The target is the pyocin activator protein PrtN from Snodgrassella alvi.

Target sequence: MKKYDYKPAIPLNVVIEDWFPDLTFATAKKKAAKQQLPFPVFKIRPSNKAPYMVRILDLANTLKRTSDVAVEDWTSMHI

Starting minibinder sequence: SSREEALDFLQAAAQLLSEYVEDGELSLEEASAIGLLVLRYAKAPKIEAEFARDNPEIYERLRRAHEERQRRAAQ

This is the structural model for those sequences.
């Protein structure tokens, strides 16, 4: 049994609507297929029709890291 | 900032909810619903107060887990 089967997860469309409003869901799906989103995604089953899912922990880690990078970018601008 | 605090809380909550599912304390569906609620409160300016008001027992468990993570990170 894969470990991620026990981790809370939500559909990609909810993540995009709530946190990434600049992306359409159609664009987000294309990025997911190419592994171009800044957070991991997965499908519950191997099917083109299966929705992409995002583990809440993975999303939390990504959002926190992105916030930290923004702070570092501000600091770096004063070099 | 309140954003950074909200994201720290979300991270701690997500970890705790995963552990509860693995231990059988919560179903995956329940933990995902709670996680979604925490995620949506993370966008609000009053994240901790509103979550604590609405979910006092879960908030207390999550707050203790968050403090434990901070203590371990200091070591």
């Amino acid at each position: 049994m894969k470990k991620y089967d026990y981790k809370p997860a939500i559909p990609l469309n909810v993540v995009i609507e709530d946190w990434f409003p600049d992306l359409t869901f159609a664009t987000a799906k294309k990025k997911a297929a190419k592994q171009q989103l800044p957070f991991p995604v997965f499908k519950i089953r191997p099917s083109n029709k299966a929705p992409y899912m995002v583990r809440i922990l993975d999303l939390a880690n990504t959002l926190k890291r992105t916030s930290d990078v923004a702070v570092e970018d501000w600091t770096s601008m004063h070099i | 900032s309140s954003r950074e605090e909200a994201l720290d809380f979300l991270q701690a909550a997500a970890q705790l909810l995963s552990e509860y599912v693995e231990d059988g304390e919560l179903s995956l569906e329940e933990a995902s619903a709670i996680g979604l609620l925490v995620l949506r409160y993370a966008k609000a300016p009053k994240i901790e107060a509103e979550f604590a008001r609405d979910n006092p027992e879960i908030y207390e468990r999550l707050r203790r887990a968050h403090e434990e993570r901070q203590r371990r990170a200091a070591q």

All structures and binding outcomes here are computed predictions, and none has been measured in an experiment.

The first variant puts arginine in place of Glu22, a residue in the binder's first helix with no consistent target contact. The result is a predicted gain, and this variant becomes the running best. Arg22 rests against the target's Tyr6. Arginine's long side chain and flat tip can lie along an aromatic ring, which may help here, though a new contact need not be an important one.

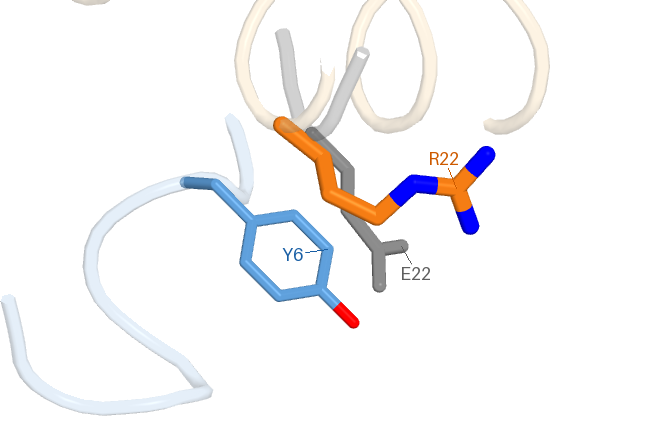
Arginine in place of binder Glu22 near target Tyr6, with the old side chain gray, the new one orange and the target residue blue. Only one of the repeated predictions is pictured each time, with dashes for its possible hydrogen bonds; the text counts only contacts that most of the models share.

Earlier in the same helix, arginine goes in place of Glu4, which also has no regular partner on the target. Predicted binding is essentially unchanged, so the mutation is not kept. Arg4 forms a salt bridge with the target's Asp68. Such pairs often yield little at a protein surface, where water already accommodates both charges well, and that may be the case here.

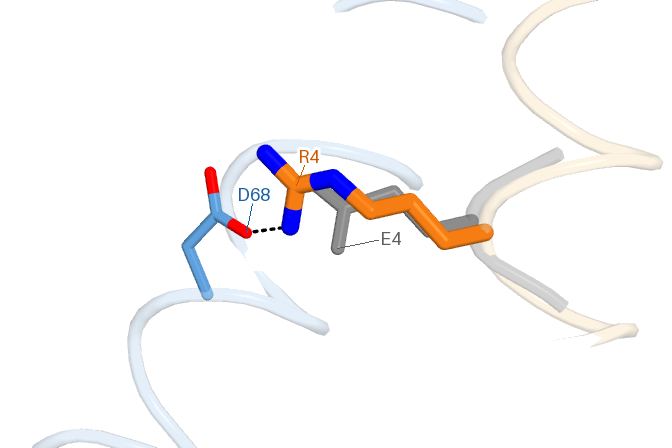
Arginine in place of binder Glu4, with target Asp68.

In the binder's second helix, leucine goes in place of Gly35, which only grazes the target's Ile56. The mutation is computed to be unfavorable and is dropped. The binder can no longer be placed reliably on the target, so there are no new contacts to interpret. Possibly the helix passes too close to the target here to leave room for leucine.

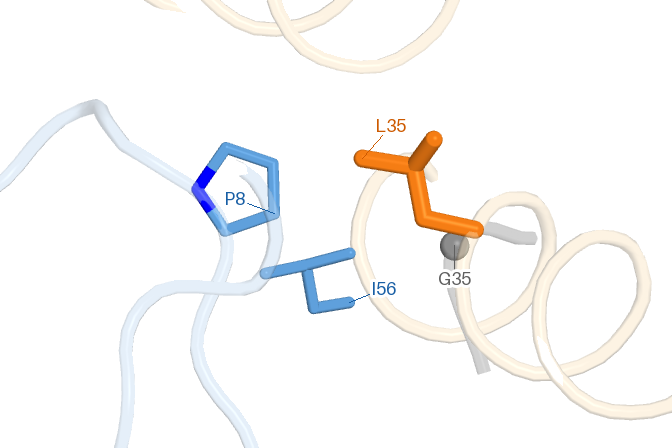
Leucine in place of binder Gly35, with target Pro8 and Ile56.

Next comes arginine in place of Leu28, a second-helix residue that lies against Asp5 and Tyr6 in a target loop. The predicted loss is large, and Leu28 stays. How this variant sits on the target is uncertain. A plausible reading is that the loop favors a compact hydrophobic partner over a long, charged one, even with an aspartate nearby.

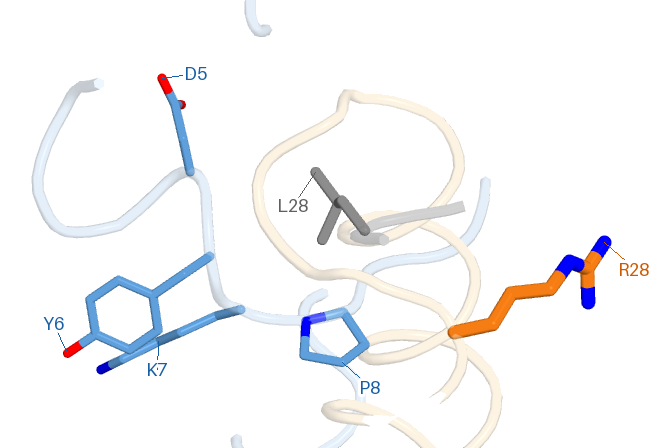
Arginine in place of binder Leu28, overlaid on the earlier design's pose, with target Asp5, Tyr6, Lys7 and Pro8.

Further along that helix, glycine goes in place of Leu39, which nestles against the target's Trp19 and Leu59. The predicted effect is negative, and the running best stands. Gly39 only brushes Trp19, and new contacts from binder Leu7 to target Trp19 and from binder Leu36 to target Val14 do not compensate. Lost hydrophobic packing is the likely cost, and glycine may also loosen the helix.

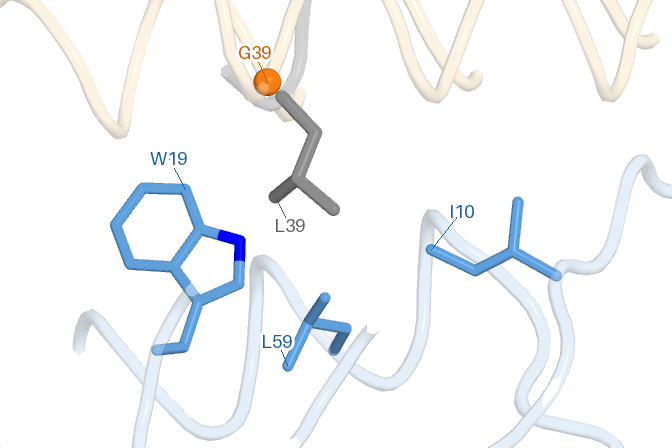
Glycine in place of binder Leu39, with target Ile10, Trp19 and Leu59.

Another variant has alanine in place of Leu28, the binder's contact with target Asp5 and Tyr6. This brings a predicted loss and is set aside. Ala28 scarcely reaches Asp5, and binder Ser32 loses its packing against target Pro8. Together with the arginine result, this suggests that the position needs both nonpolar character and enough length to meet the loop.

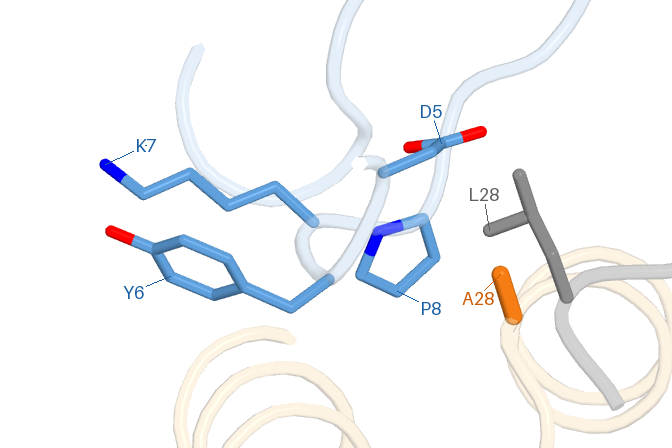
Alanine in place of binder Leu28, with target Asp5, Tyr6, Lys7 and Pro8.

Back in the first helix, aspartate goes in place of Gln11, which hydrogen-bonds to the target's Asn61 and Lys64 and also lies along that lysine. The mutation is computed to be strongly unfavorable, so Gln11 remains. No dependable arrangement of the complex emerges. Aspartate is shorter than glutamine and its charged side chain cannot donate a hydrogen bond, so it probably cannot reproduce these interactions, however attractive a negative charge beside lysine looks.

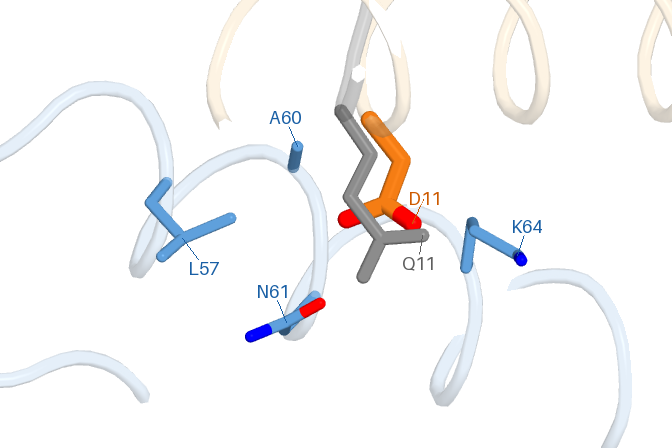
Aspartate in place of binder Gln11, with target Leu57, Ala60, Asn61 and Lys64.

One helical turn on, glutamate goes in place of Gln15, which makes only glancing contact with the target's Leu57. The predicted effect is neutral, and Gln15 is retained. Glu15 sits more fully against Leu57, but the two side chains are so alike in shape that this may be just a small adjustment.

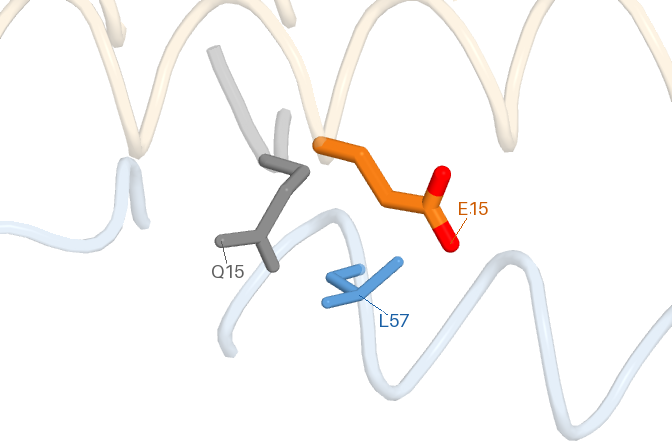
Glutamate in place of binder Gln15, with target Leu57.

In the binder's third helix, glycine goes in place of Ile47, which has no sustained contact with the target. A large predicted gain makes this the running best, now carrying Arg22 and Gly47. The glycine does not engage the target either, although binder Gln15 now settles against target Leu57. The contacts do not explain so large an effect; a shift in how the binder's helices fit together is one possibility.

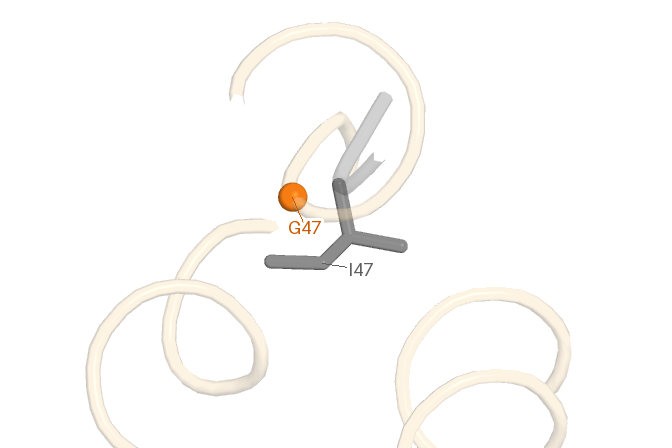
Glycine in place of binder Ile47, with no target residue close enough to draw.

The next mutation is phenylalanine in place of Leu10, which meets the target's Ala60 from the first helix. Its predicted effect is strongly negative, and it is discarded. Phe10 touches target Ile56 as well as Ala60, while binder Ser32 loses its packing against target Pro8. The bulkier ring may nudge the binder enough to disturb the fit of the second helix.

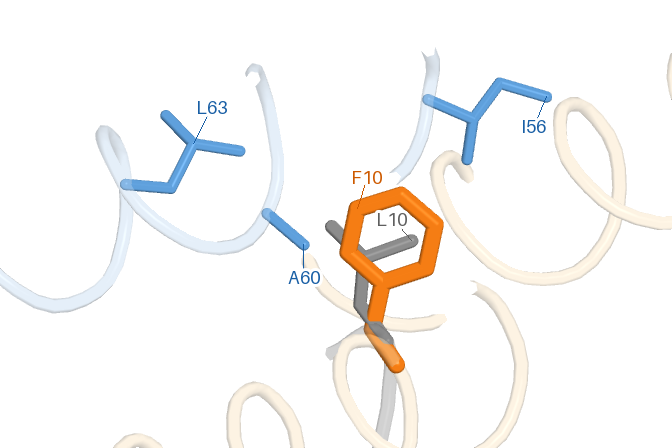
Phenylalanine in place of binder Leu10, with target Ile56, Ala60 and Leu63.

Valine then goes in place of Leu36, a second-helix residue resting on Ile10 in a target strand. The outcome is a predicted loss, leaving the running best as it is. Val36 still touches Ile10, so the contacts alone give no explanation. Valine is shorter and branches close to the backbone, which may make it both a looser fit and a poorer helix former.

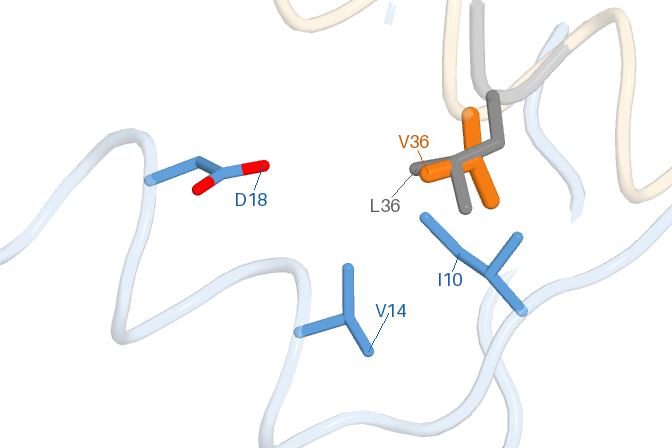
Valine in place of binder Leu36, with target Ile10, Val14 and Asp18.

Glutamate in place of Arg22, the binder residue lying against target Tyr6, restores the starting side chain. Predicted binding stays about level, and the running best keeps its arginine. Glu22 has no lasting target contact, and binder Gln15 comes away from target Leu57. Arginine's earlier benefit therefore seems to depend on context: with Gly47 present, neither contact appears essential.

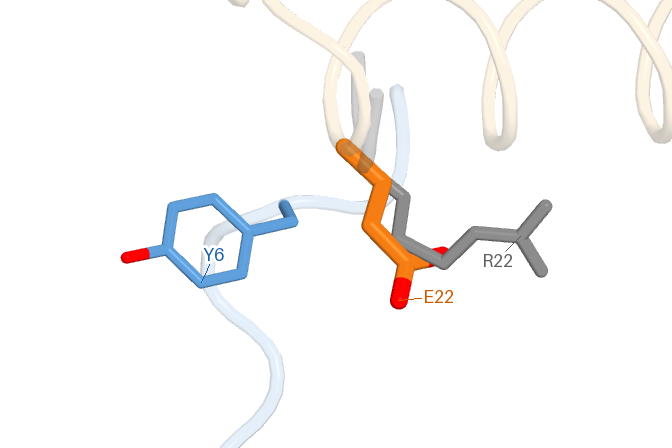
Glutamate in place of binder Arg22, with target Tyr6.

Nearby in the first helix, leucine goes in place of Tyr20, which does not consistently touch the target. The predicted effect is positive, and Leu20 joins Arg22 and Gly47 in the running best. Leu20 finds no regular target partner either, so direct contact cannot account for the gain. Leucine favors helices and may steady the binder's own fold.

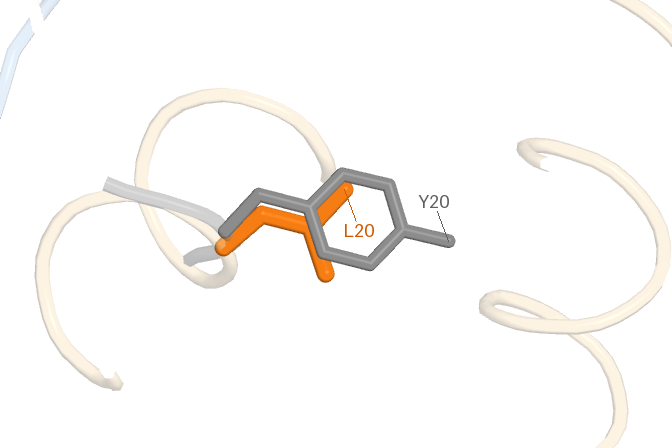
Leucine in place of binder Tyr20, with no target residue near enough to show.

In the second helix, proline goes in place of Arg40, which forms a salt bridge with the target's Asp18. This is computed to be unfavorable and is not carried forward. Pro40 loses the bridge and offers no contact in return. Proline also lacks the backbone NH that a helix uses for hydrogen bonding, so the lost charge pair, a distorted helix or both could be responsible.

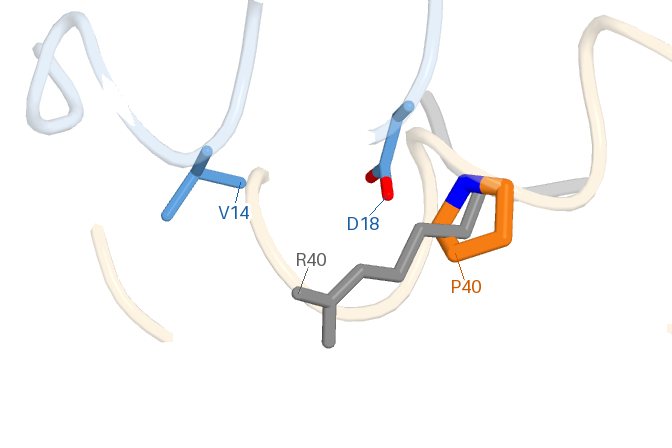
Proline in place of binder Arg40, with target Val14 and Asp18.

Phenylalanine in place of Leu10 is now tried on the binder carrying Leu20, where Leu10 still contacts target Ala60. The result is a predicted loss, smaller than before, and leucine stays. The ring meets target Leu59, Ala60 and Leu63, while binder Gln11 gains contact with target Ala60 and binder Leu17 with target Ile56. However, binder Arg22 and Ser32 lose their packing against target Tyr6 and Pro8, respectively. Both phenylalanine variants give up that Pro8 contact, suggesting that bulk against the target's helix compromises the fit at its loop.

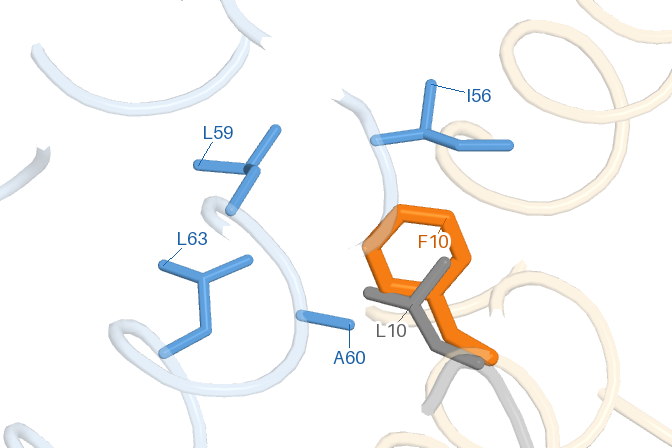
Phenylalanine in place of binder Leu10, with target Ile56, Leu59, Ala60 and Leu63.

Another variant puts tyrosine in place of Leu39, the binder's contact with target Trp19 and Leu59. A large predicted loss follows, and the mutation is dropped. Tyr39 touches target Ile10, Val14, Asp18, Trp19 and Leu59, and hydrogen-bonds to Asp18 and Trp19. Binder Leu10 also reaches target Ile56, and binder Lys43 forms a salt bridge with Asp18. Yet binder Ala31 and Ala42 come away from target Pro8 and Trp19, respectively, and binder Ser32 loses its hydrogen bond to the backbone of target Ala9. The ring probably acts as a wedge, collecting contacts of its own while unseating its helix.

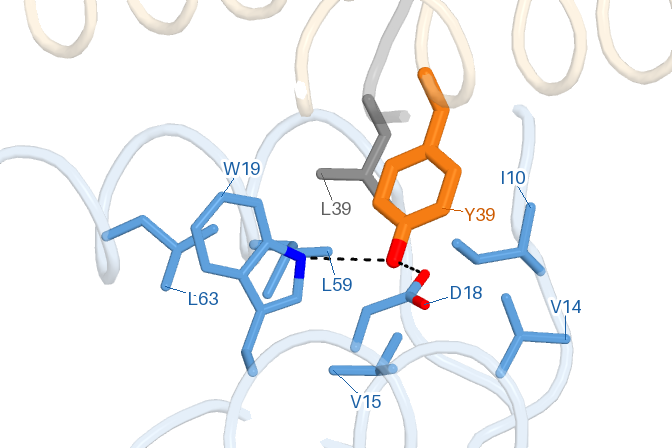
Tyrosine in place of binder Leu39, with target Ile10, Val14, Val15, Asp18, Trp19, Leu59 and Leu63.

Phenylalanine in place of Leu39 brings a ring without the hydroxyl to the same spot against target Trp19 and Leu59. It is computed to be unfavorable, though less so than tyrosine, and Leu39 remains. Phe39 contacts target Ile10, Val15, Asp18, Trp19 and Leu59. With glycine apparently too small and both rings too bulky, the site seems suited to a medium aliphatic side chain.

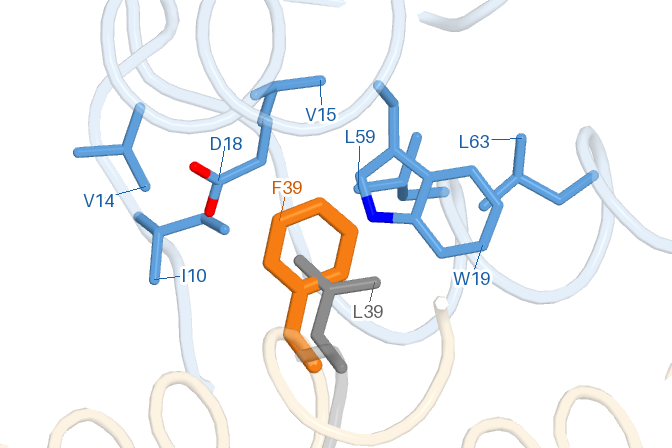
Phenylalanine in place of binder Leu39, with target Ile10, Val14, Val15, Asp18, Trp19, Leu59 and Leu63.

The best design overall has leucine in place of Tyr20, arginine in place of Glu22 and glycine in place of Ile47. It shows a large predicted gain over the start, and its interface is modelled with confidence.

Final sequence: SSREEALDFLQAAAQLLSELVRDGELSLEEASAIGLLVLRYAKAPKGEAEFARDNPEIYERLRRAHEERQRRAAQ

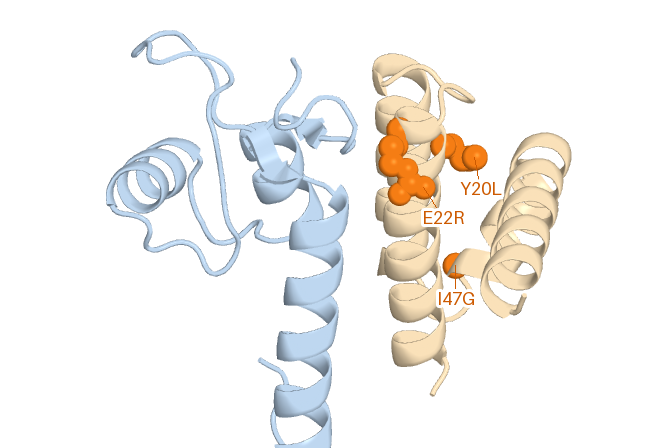
The whole final complex, with the target pale blue, the binder pale orange and the mutated positions Leu20, Arg22 and Gly47 as orange spheres.

The predictions favor a binder that lays two helices closely against PrtN. On the first, they favor leucine at position 10 against target Ala60, and glutamine at position 11, with the reach to hydrogen-bond to target Asn61 and lie along Lys64. On the second, they favor leucines at position 28 against the target's Asp5 to Lys7 loop, at 36 against its Ile10, and at 39 against its Trp19 and Leu59. Glycine is preferred to leucine at binder position 35, and arginine, paired with target Asp18, to proline at 40.

Other modelled contacts remain untested by mutation. Binder Leu7, Asp8 and Ala14 meet the target helix bearing Ile56 to Lys64, binder Ala31 and Ser32 sit at target Pro8 and Ala9, and binder Ala42 and Lys43 sit at target Asp18 and Trp19.

Within the binder, the predictions disfavor aromatic rings at 10 and 39, smaller side chains at 28, 36 and 39, arginine at 28 and aspartate at 11. They favor Gly47 and Leu20, probably through the binder's own structure, while the benefit of Arg22 depends on context. Extra contacts alone are a poor guide to predicted binding here, and the favored course is to preserve the close central fit while exploring the positions around it.